The target was an HPr family phosphocarrier protein from a Deltaproteobacteria bacterium.

Target sequence: MQTIERELTVLNKFGLHARSAATIVKELNKYKSKVVLKKGDAVVDGKSILDIITLNCPKGSRIVAEITGEDAADAIKALTELFANRFGEE

Starting nanobody (numbered sequentially, as is the target): QVQLVETGGGLVQAGGSLRLSCAASGRTFSSLYIAWFRQAPGTEREFVALITVGGRTEYADSVKGRFVISRDNDKNMAYLQMNSLKSEDTAIYYCGAAEEIDINSPVRPSDFAYWGQGTQVTVSS

The two are predicted to dock like this:
């Protein structure tokens, strides 16, 4: 059982919105790990599209992912790549 | 590369307090795990306190309730407030930094890639 925290930066033009949130959830659902996303005092489920949108993360936002599970290392790697690739958007 | 510099060590009477500072330079401080370790003569480096990327803290049992780790990401600083000091707290204190740690495992010196030079804390009775 691993728990890993990593800071992620929102780099896509429109930030975390319905499309990018859906992309995140689709990828994270491949893993058994629990995913929590944090911004300031806000803490949301990283496998919930609505929760991600509610976090309110325009371009430039820094958030912390906390991933817990046996596949946490794989999940954080995949999530890091999604953020770095701007979720396939501008 | 990260460079770390500890300050604030010194001589203090038992029951007293000291505040250690760890100044970081190089890469983005907010993305690092920061820990304090200490080493008394003839012993191995011992975990004292950890503050994670997200601000979660962990302490060695021997210092719980007496020491407080904190960070100020705007200033690239971490701190260790040491209260109710005892003679057994006498040691060289080291600030360490890591890019990734499993926080459900014991915190070990081998988890940390970057280290400061250390600052001496001496607690007299």

All structures and effects on binding were computed rather than measured.

In the first step, the S31→R substitution in the binder's CDR1 was predicted to compromise affinity for the target. S31 had only grazed target E7. The arginine variant could not be placed reliably on the target, so no contacts were available to explain the loss, and the starting design remained the reference.

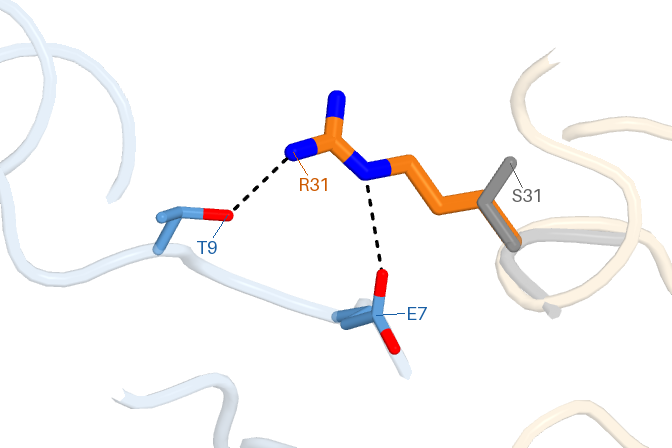
S31→R beside target E7 and T9, with the old side chain in gray, the new one in orange and target residues in blue. Throughout, dashed lines are the polar contacts of just the one model drawn; the text follows the consensus of the predictions, so the two can differ.

With S31→R and the CDR3 substitution D102→Y present together, the binder's modelled hold tightened. D102 had rested against target Q2 and hydrogen-bonded to the T3 backbone, whereas Y102 lay against Q2 and I4, a nonpolar partner suited to its ring. R31 only brushed target E7, T9 and R62. The pose shifted: binder E99 gained a salt bridge to target R6, S30 gained a backbone hydrogen bond to target R62, and Y33 switched its hydrogen bond from the backbone of target E5 to its side chain. Hydrogen bonds from S30 to target E7 and from T52 to target E5 were lost. Since S31→R alone had been unfavorable, the gain appeared to depend on Y102. Both substitutions were carried into the new reference.

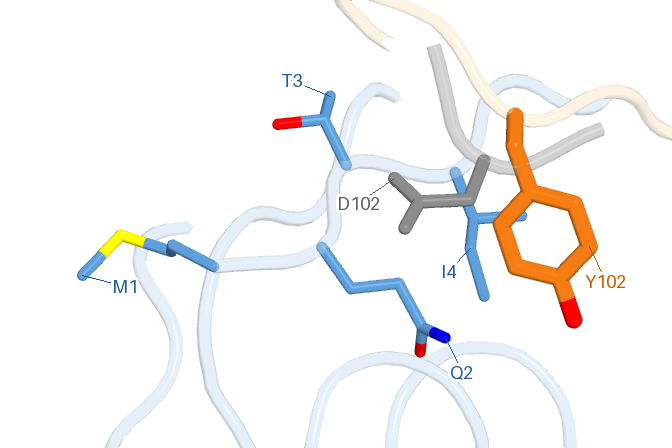
D102→Y with target M1, Q2, T3 and I4.

On the next prediction, Y33→F in CDR1 with I101→R in CDR3 made binding much weaker. Y33 had packed against target E5 and hydrogen-bonded to it, while I101 had paired with the same residue backbone to backbone. No dependable pose emerged. Loss of the tyrosine hydroxyl or a new positive charge near target R6 may have contributed, but the two effects could not be separated.

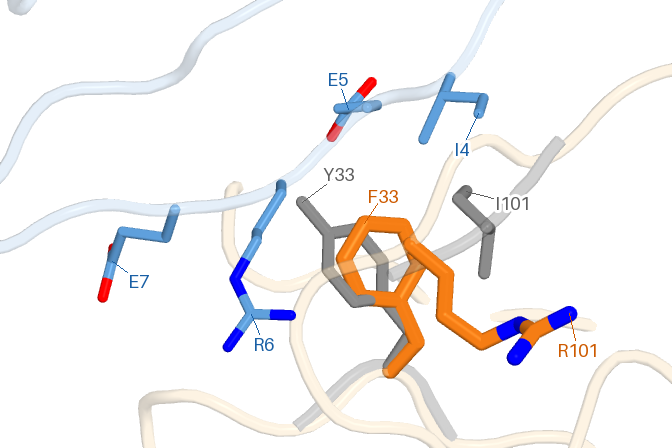
Y33→F and I101→R laid onto the earlier pose, with target I4, E5, R6 and E7.

The variant carrying I101→Y and I103→L was predicted to bind far less tightly than the reference. These CDR3 isoleucines had formed backbone hydrogen bonds with target E5 and T3, respectively, and I103 had also packed against T3. The variant's placement was uncertain. Isoleucine favors an extended backbone, so replacing both may have disturbed the pairing with the target strand.

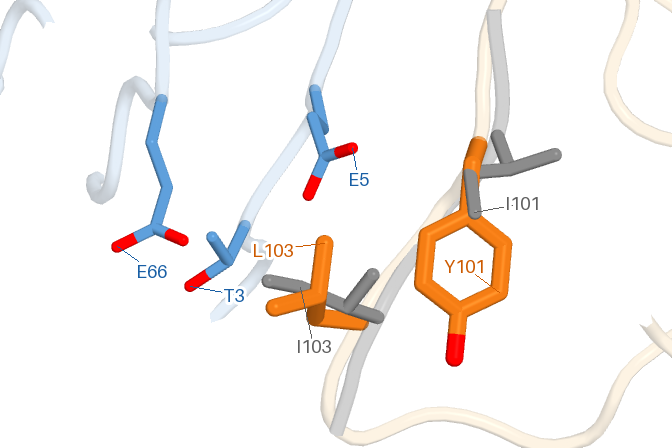
I101→Y and I103→L with target T3, E5 and E66.

The Y33→L substitution, made alone, sharply reduced computed affinity, and no binding mode could be assigned with confidence. Leucine is hydrophobic but has neither the flat ring nor the hydroxyl of tyrosine. The result suggested that a nonpolar side chain was not enough to replace the combined packing and hydrogen bonding at target E5.

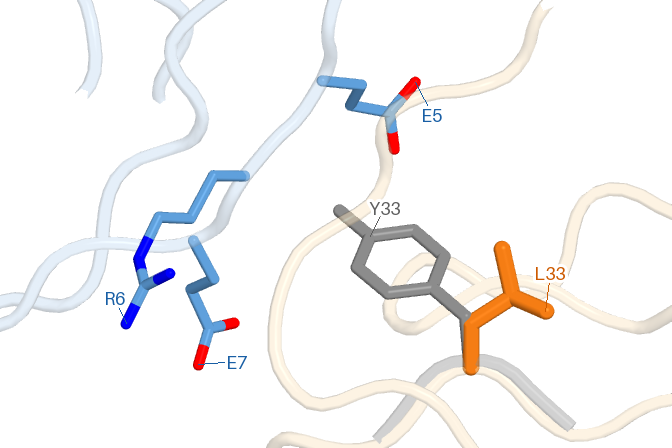
Y33→L laid onto the earlier pose, with target E5, R6 and E7.

When E99→I and Y102→W were both present in CDR3, the predicted hold loosened. I99 lay against target R6 but could not form the salt bridge that E99 had made. W102 kept the contacts with target Q2 and I4 and also reached T3 and A73. Elsewhere, binder S30 lost its backbone hydrogen bond to target R62, and binder R31 came close to that like charge. The wider packing apparently did not offset these changes, although neither substitution was tested alone.

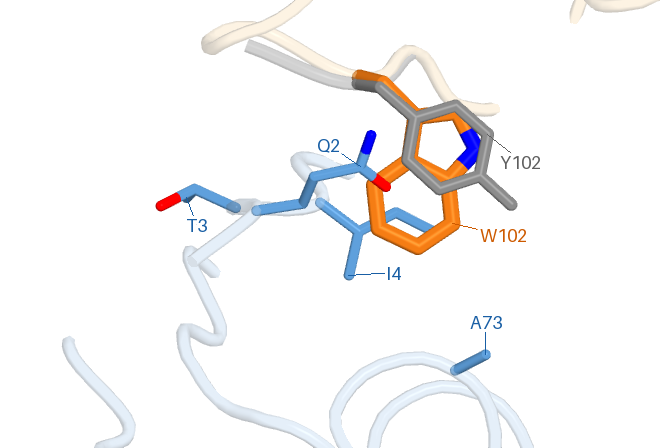
Y102→W with target Q2, T3, I4 and A73.

As modelled, E99→L with I101→A made binding much weaker. Leucine removed the charge that had paired with target R6, and alanine trimmed the residue whose backbone had bonded to target E5. Either could have mattered, and the variant gave no trustworthy structure to help distinguish them.

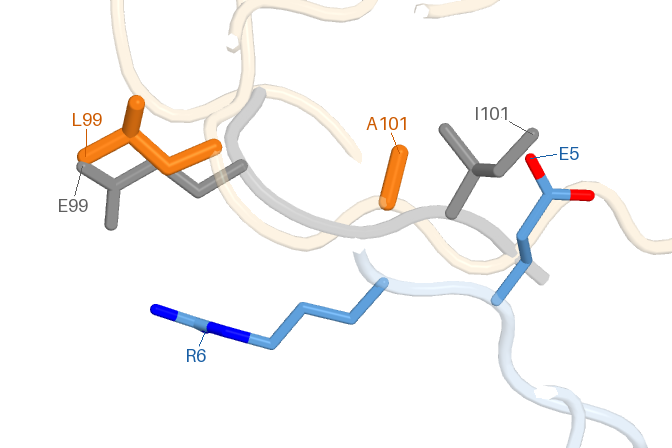
E99→L and I101→A laid onto the earlier pose, with target E5 and R6.

The variant combining Y102→N and I103→M was expected to bind less tightly than the reference. Y102 had covered target Q2 and I4, and I103 had lain along target T3. The new contacts could not be established. A small polar asparagine would probably cover I4 less well, and a flexible methionine might support the backbone pairing less well, but their shares in the loss were unknown.

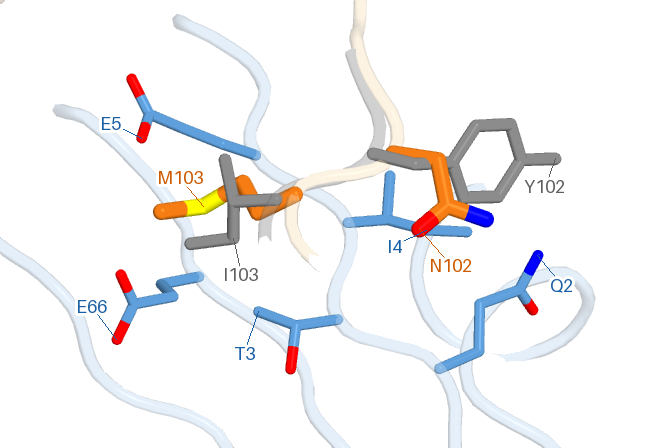
Y102→N and I103→M with target Q2, T3, I4, E5 and E66.

The E100→D substitution in CDR3 lowered predicted affinity. Like glutamate, aspartate packed against target I4 and R6 and formed a salt bridge with R6. However, the neighboring binder E99 lost its own bridge to R6, and binder R31 approached the like charge of target R62. Shortening the side chain by one methylene thus seemed to carry a cost at other positions.

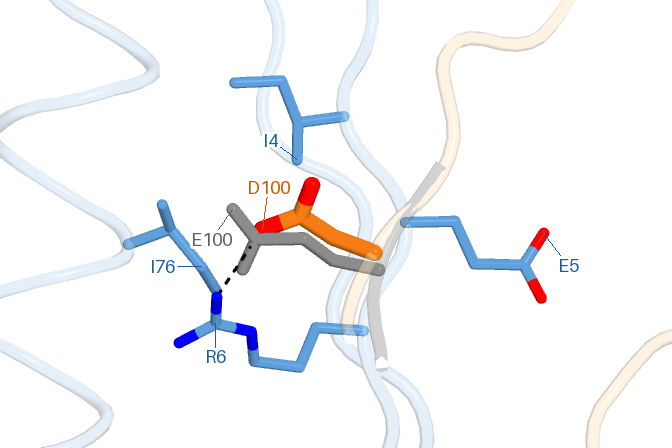
E100→D with target I4, E5, R6 and I76.

With T52→I in CDR2, the binder's computed hold loosened. Both threonine and isoleucine made only marginal contact with target E5, but binder R56 lost its salt bridge to E5 in the variant. The larger, nonpolar side chain may have disturbed that nearby charge pair.

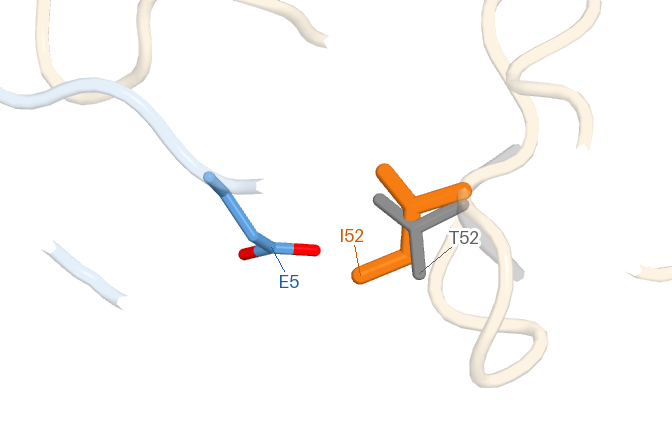
T52→I beside target E5.

According to the prediction, E100→K made binding much weaker. The glutamate had formed a salt bridge with target R6 while lying against R6 and I4. Lysine would put a positive charge beside that arginine, making repulsion a plausible cause, although no reliable pose was obtained to show it.

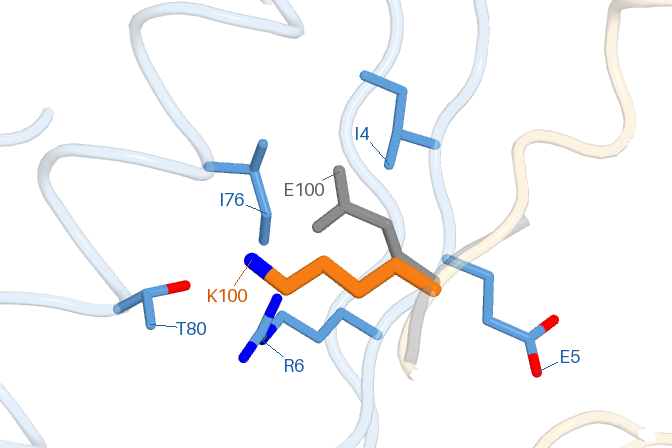
E100→K laid onto the earlier pose, with target I4, E5, R6, I76 and T80.

The I101→T variant was computed to bind far less tightly than the reference, and its position on the target was unresolved. The contacts did not explain this, since threonine could in principle make the same backbone hydrogen bond to target E5. Threonine also keeps the β-branching, so the hydrophobic bulk of isoleucine may have helped to shape CDR3.

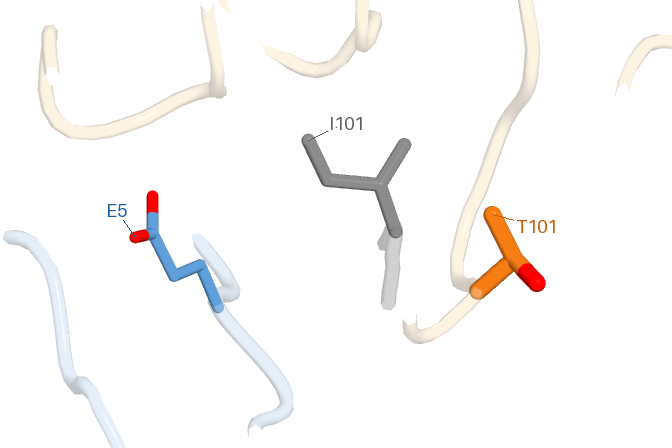
I101→T beside target E5.

The E100→F substitution boosted predicted affinity for the target. Phenylalanine gave up the salt bridge with target R6 but still packed against I4 and R6. An aromatic ring suits both an isoleucine side chain and the long stem and flat head of an arginine. Together with the aspartate and lysine results, this suggested that position 100 benefited more from broad packing than from negative charge, and tolerated positive charge poorly. F100 was carried into the new reference.

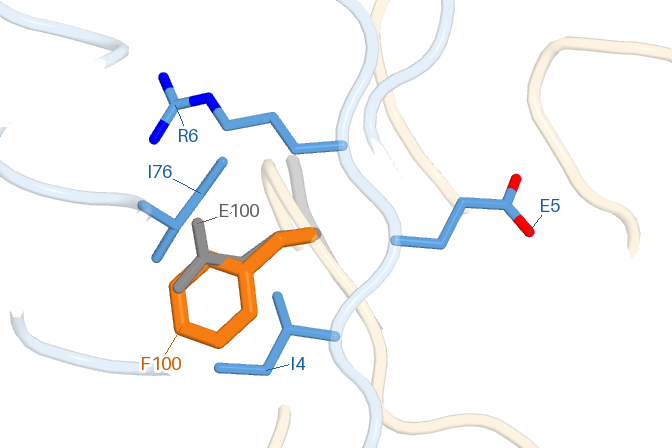
E100→F with target I4, E5, R6 and I76.

Once F29→D was introduced in CDR1, the modelled hold tightened markedly. F29 had made no persistent contact with the target, whereas D29 hydrogen-bonded through its backbone to target T9. The adjacent binder S30 gained packing against target E7 and hydrogen bonds to the backbones of E7 and T9. None of these involved the new carboxylate, so the substitution probably acted by letting CDR1 settle along the target strand. This variant became the reference.

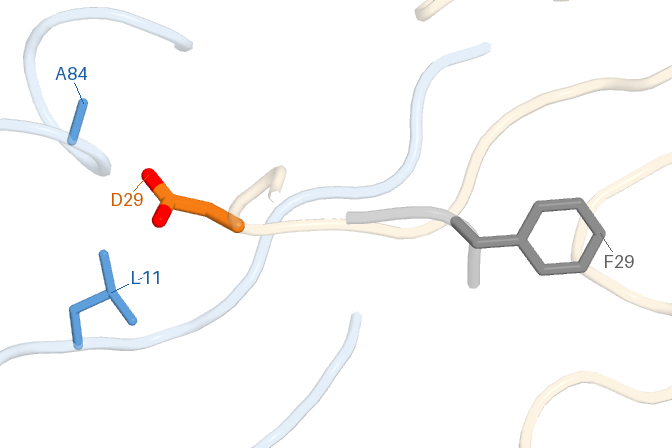
F29→D with target L11 and A84, the old binder laid onto the new pose.

In that background, F100→D made predicted binding much weaker. Aspartate restored a salt bridge with target R6 and, like phenylalanine, contacted I4 and R6. The loss despite this added charge pair supported the inference that the broad surface of the ring was worth more here than a salt bridge, which must pay for stripping water from both charges.

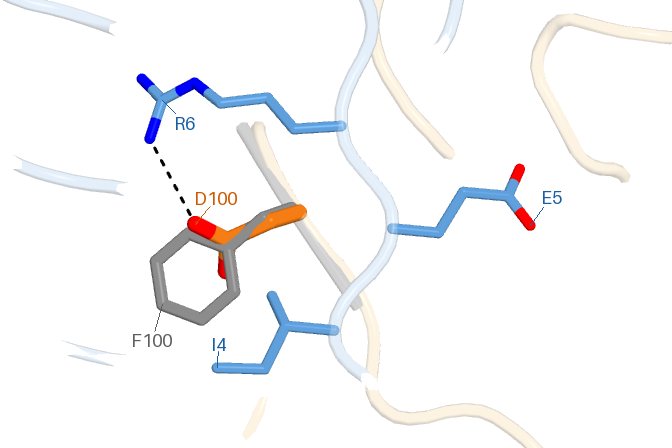
F100→D with target I4, E5 and R6.

The variant with E99→R and I101→F was predicted to bind far less tightly than the reference. R99 packed against target R6, replacing a salt bridge with adjacent positive charges. F101 kept the backbone hydrogen bond to target E5 and added packing there, while binder S30 lost its bond to the backbone of target T9. Repulsion was a plausible contributor, but the replacement of I101 could also have been costly.

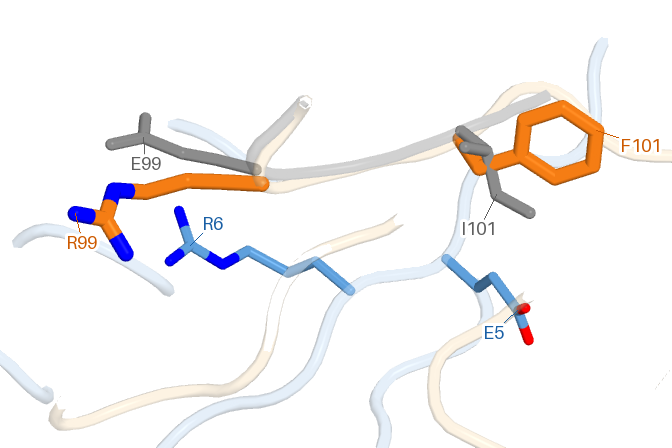
E99→R and I101→F with target E5 and R6.

The Y33→R substitution severely compromised modelled affinity. In the reference, Y33 had hydrogen-bonded to target E5 and the E7 backbone and had lain against E5 and R6. Although arginine could in principle pair with either glutamate, no convincing pose was found. As with leucine, the result suggested that this site depended on the shape and hydrogen bonding of tyrosine.

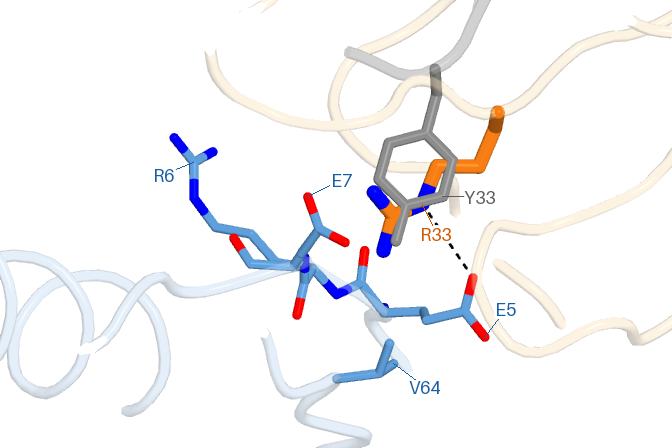
Y33→R with target E5, R6, E7 and V64.

The best design overall carried F29→D, S31→R, E100→F and D102→Y. It was predicted to bind far more tightly than the starting nanobody, and its interface was modelled with confidence.

Final sequence: QVQLVETGGGLVQAGGSLRLSCAASGRTDSRLYIAWFRQAPGTEREFVALITVGGRTEYADSVKGRFVISRDNDKNMAYLQMNSLKSEDTAIYYCGAAEFIYINSPVRPSDFAYWGQGTQVTVSS

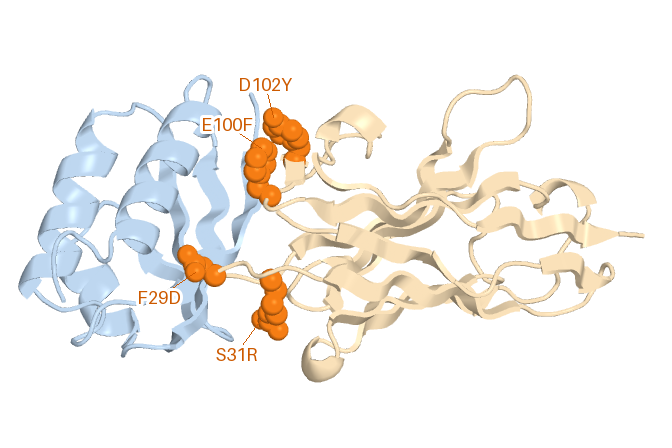
The final complex, with the target in pale blue, the binder in pale orange and the side chains that differ from the start as orange spheres.

Overall, the predictions favored a binder that followed the target from Q2 to T9 and hydrogen-bonded to its backbone. In CDR3, I101 and I103 paired with target E5 and T3, and isoleucine was preferred, on direct evidence only at 101. Aromatic side chains were favored at binder positions 100 and 102, where together they covered target Q2, I4 and R6. In CDR1, the preferred arrangement was a tyrosine at 33 against target E5 to E7, and aspartate rather than phenylalanine at 29, with the small, polar S30 bonding to target E7 and T9. Binder R31 ended in a salt bridge with target E7, but lay near target R62 and had shown no benefit alone. Complementary charges completed the interface, with binder E99 opposite target R6 and binder R56 opposite target E5.

The predictions disfavored replacing binder Y33 or I101, placing aspartate or lysine at 100, and placing isoleucine at 52. Every variant that removed the acid at 99 also fared worse, though each carried a second substitution. Additional contacts or salt bridges did not by themselves ensure stronger predicted binding.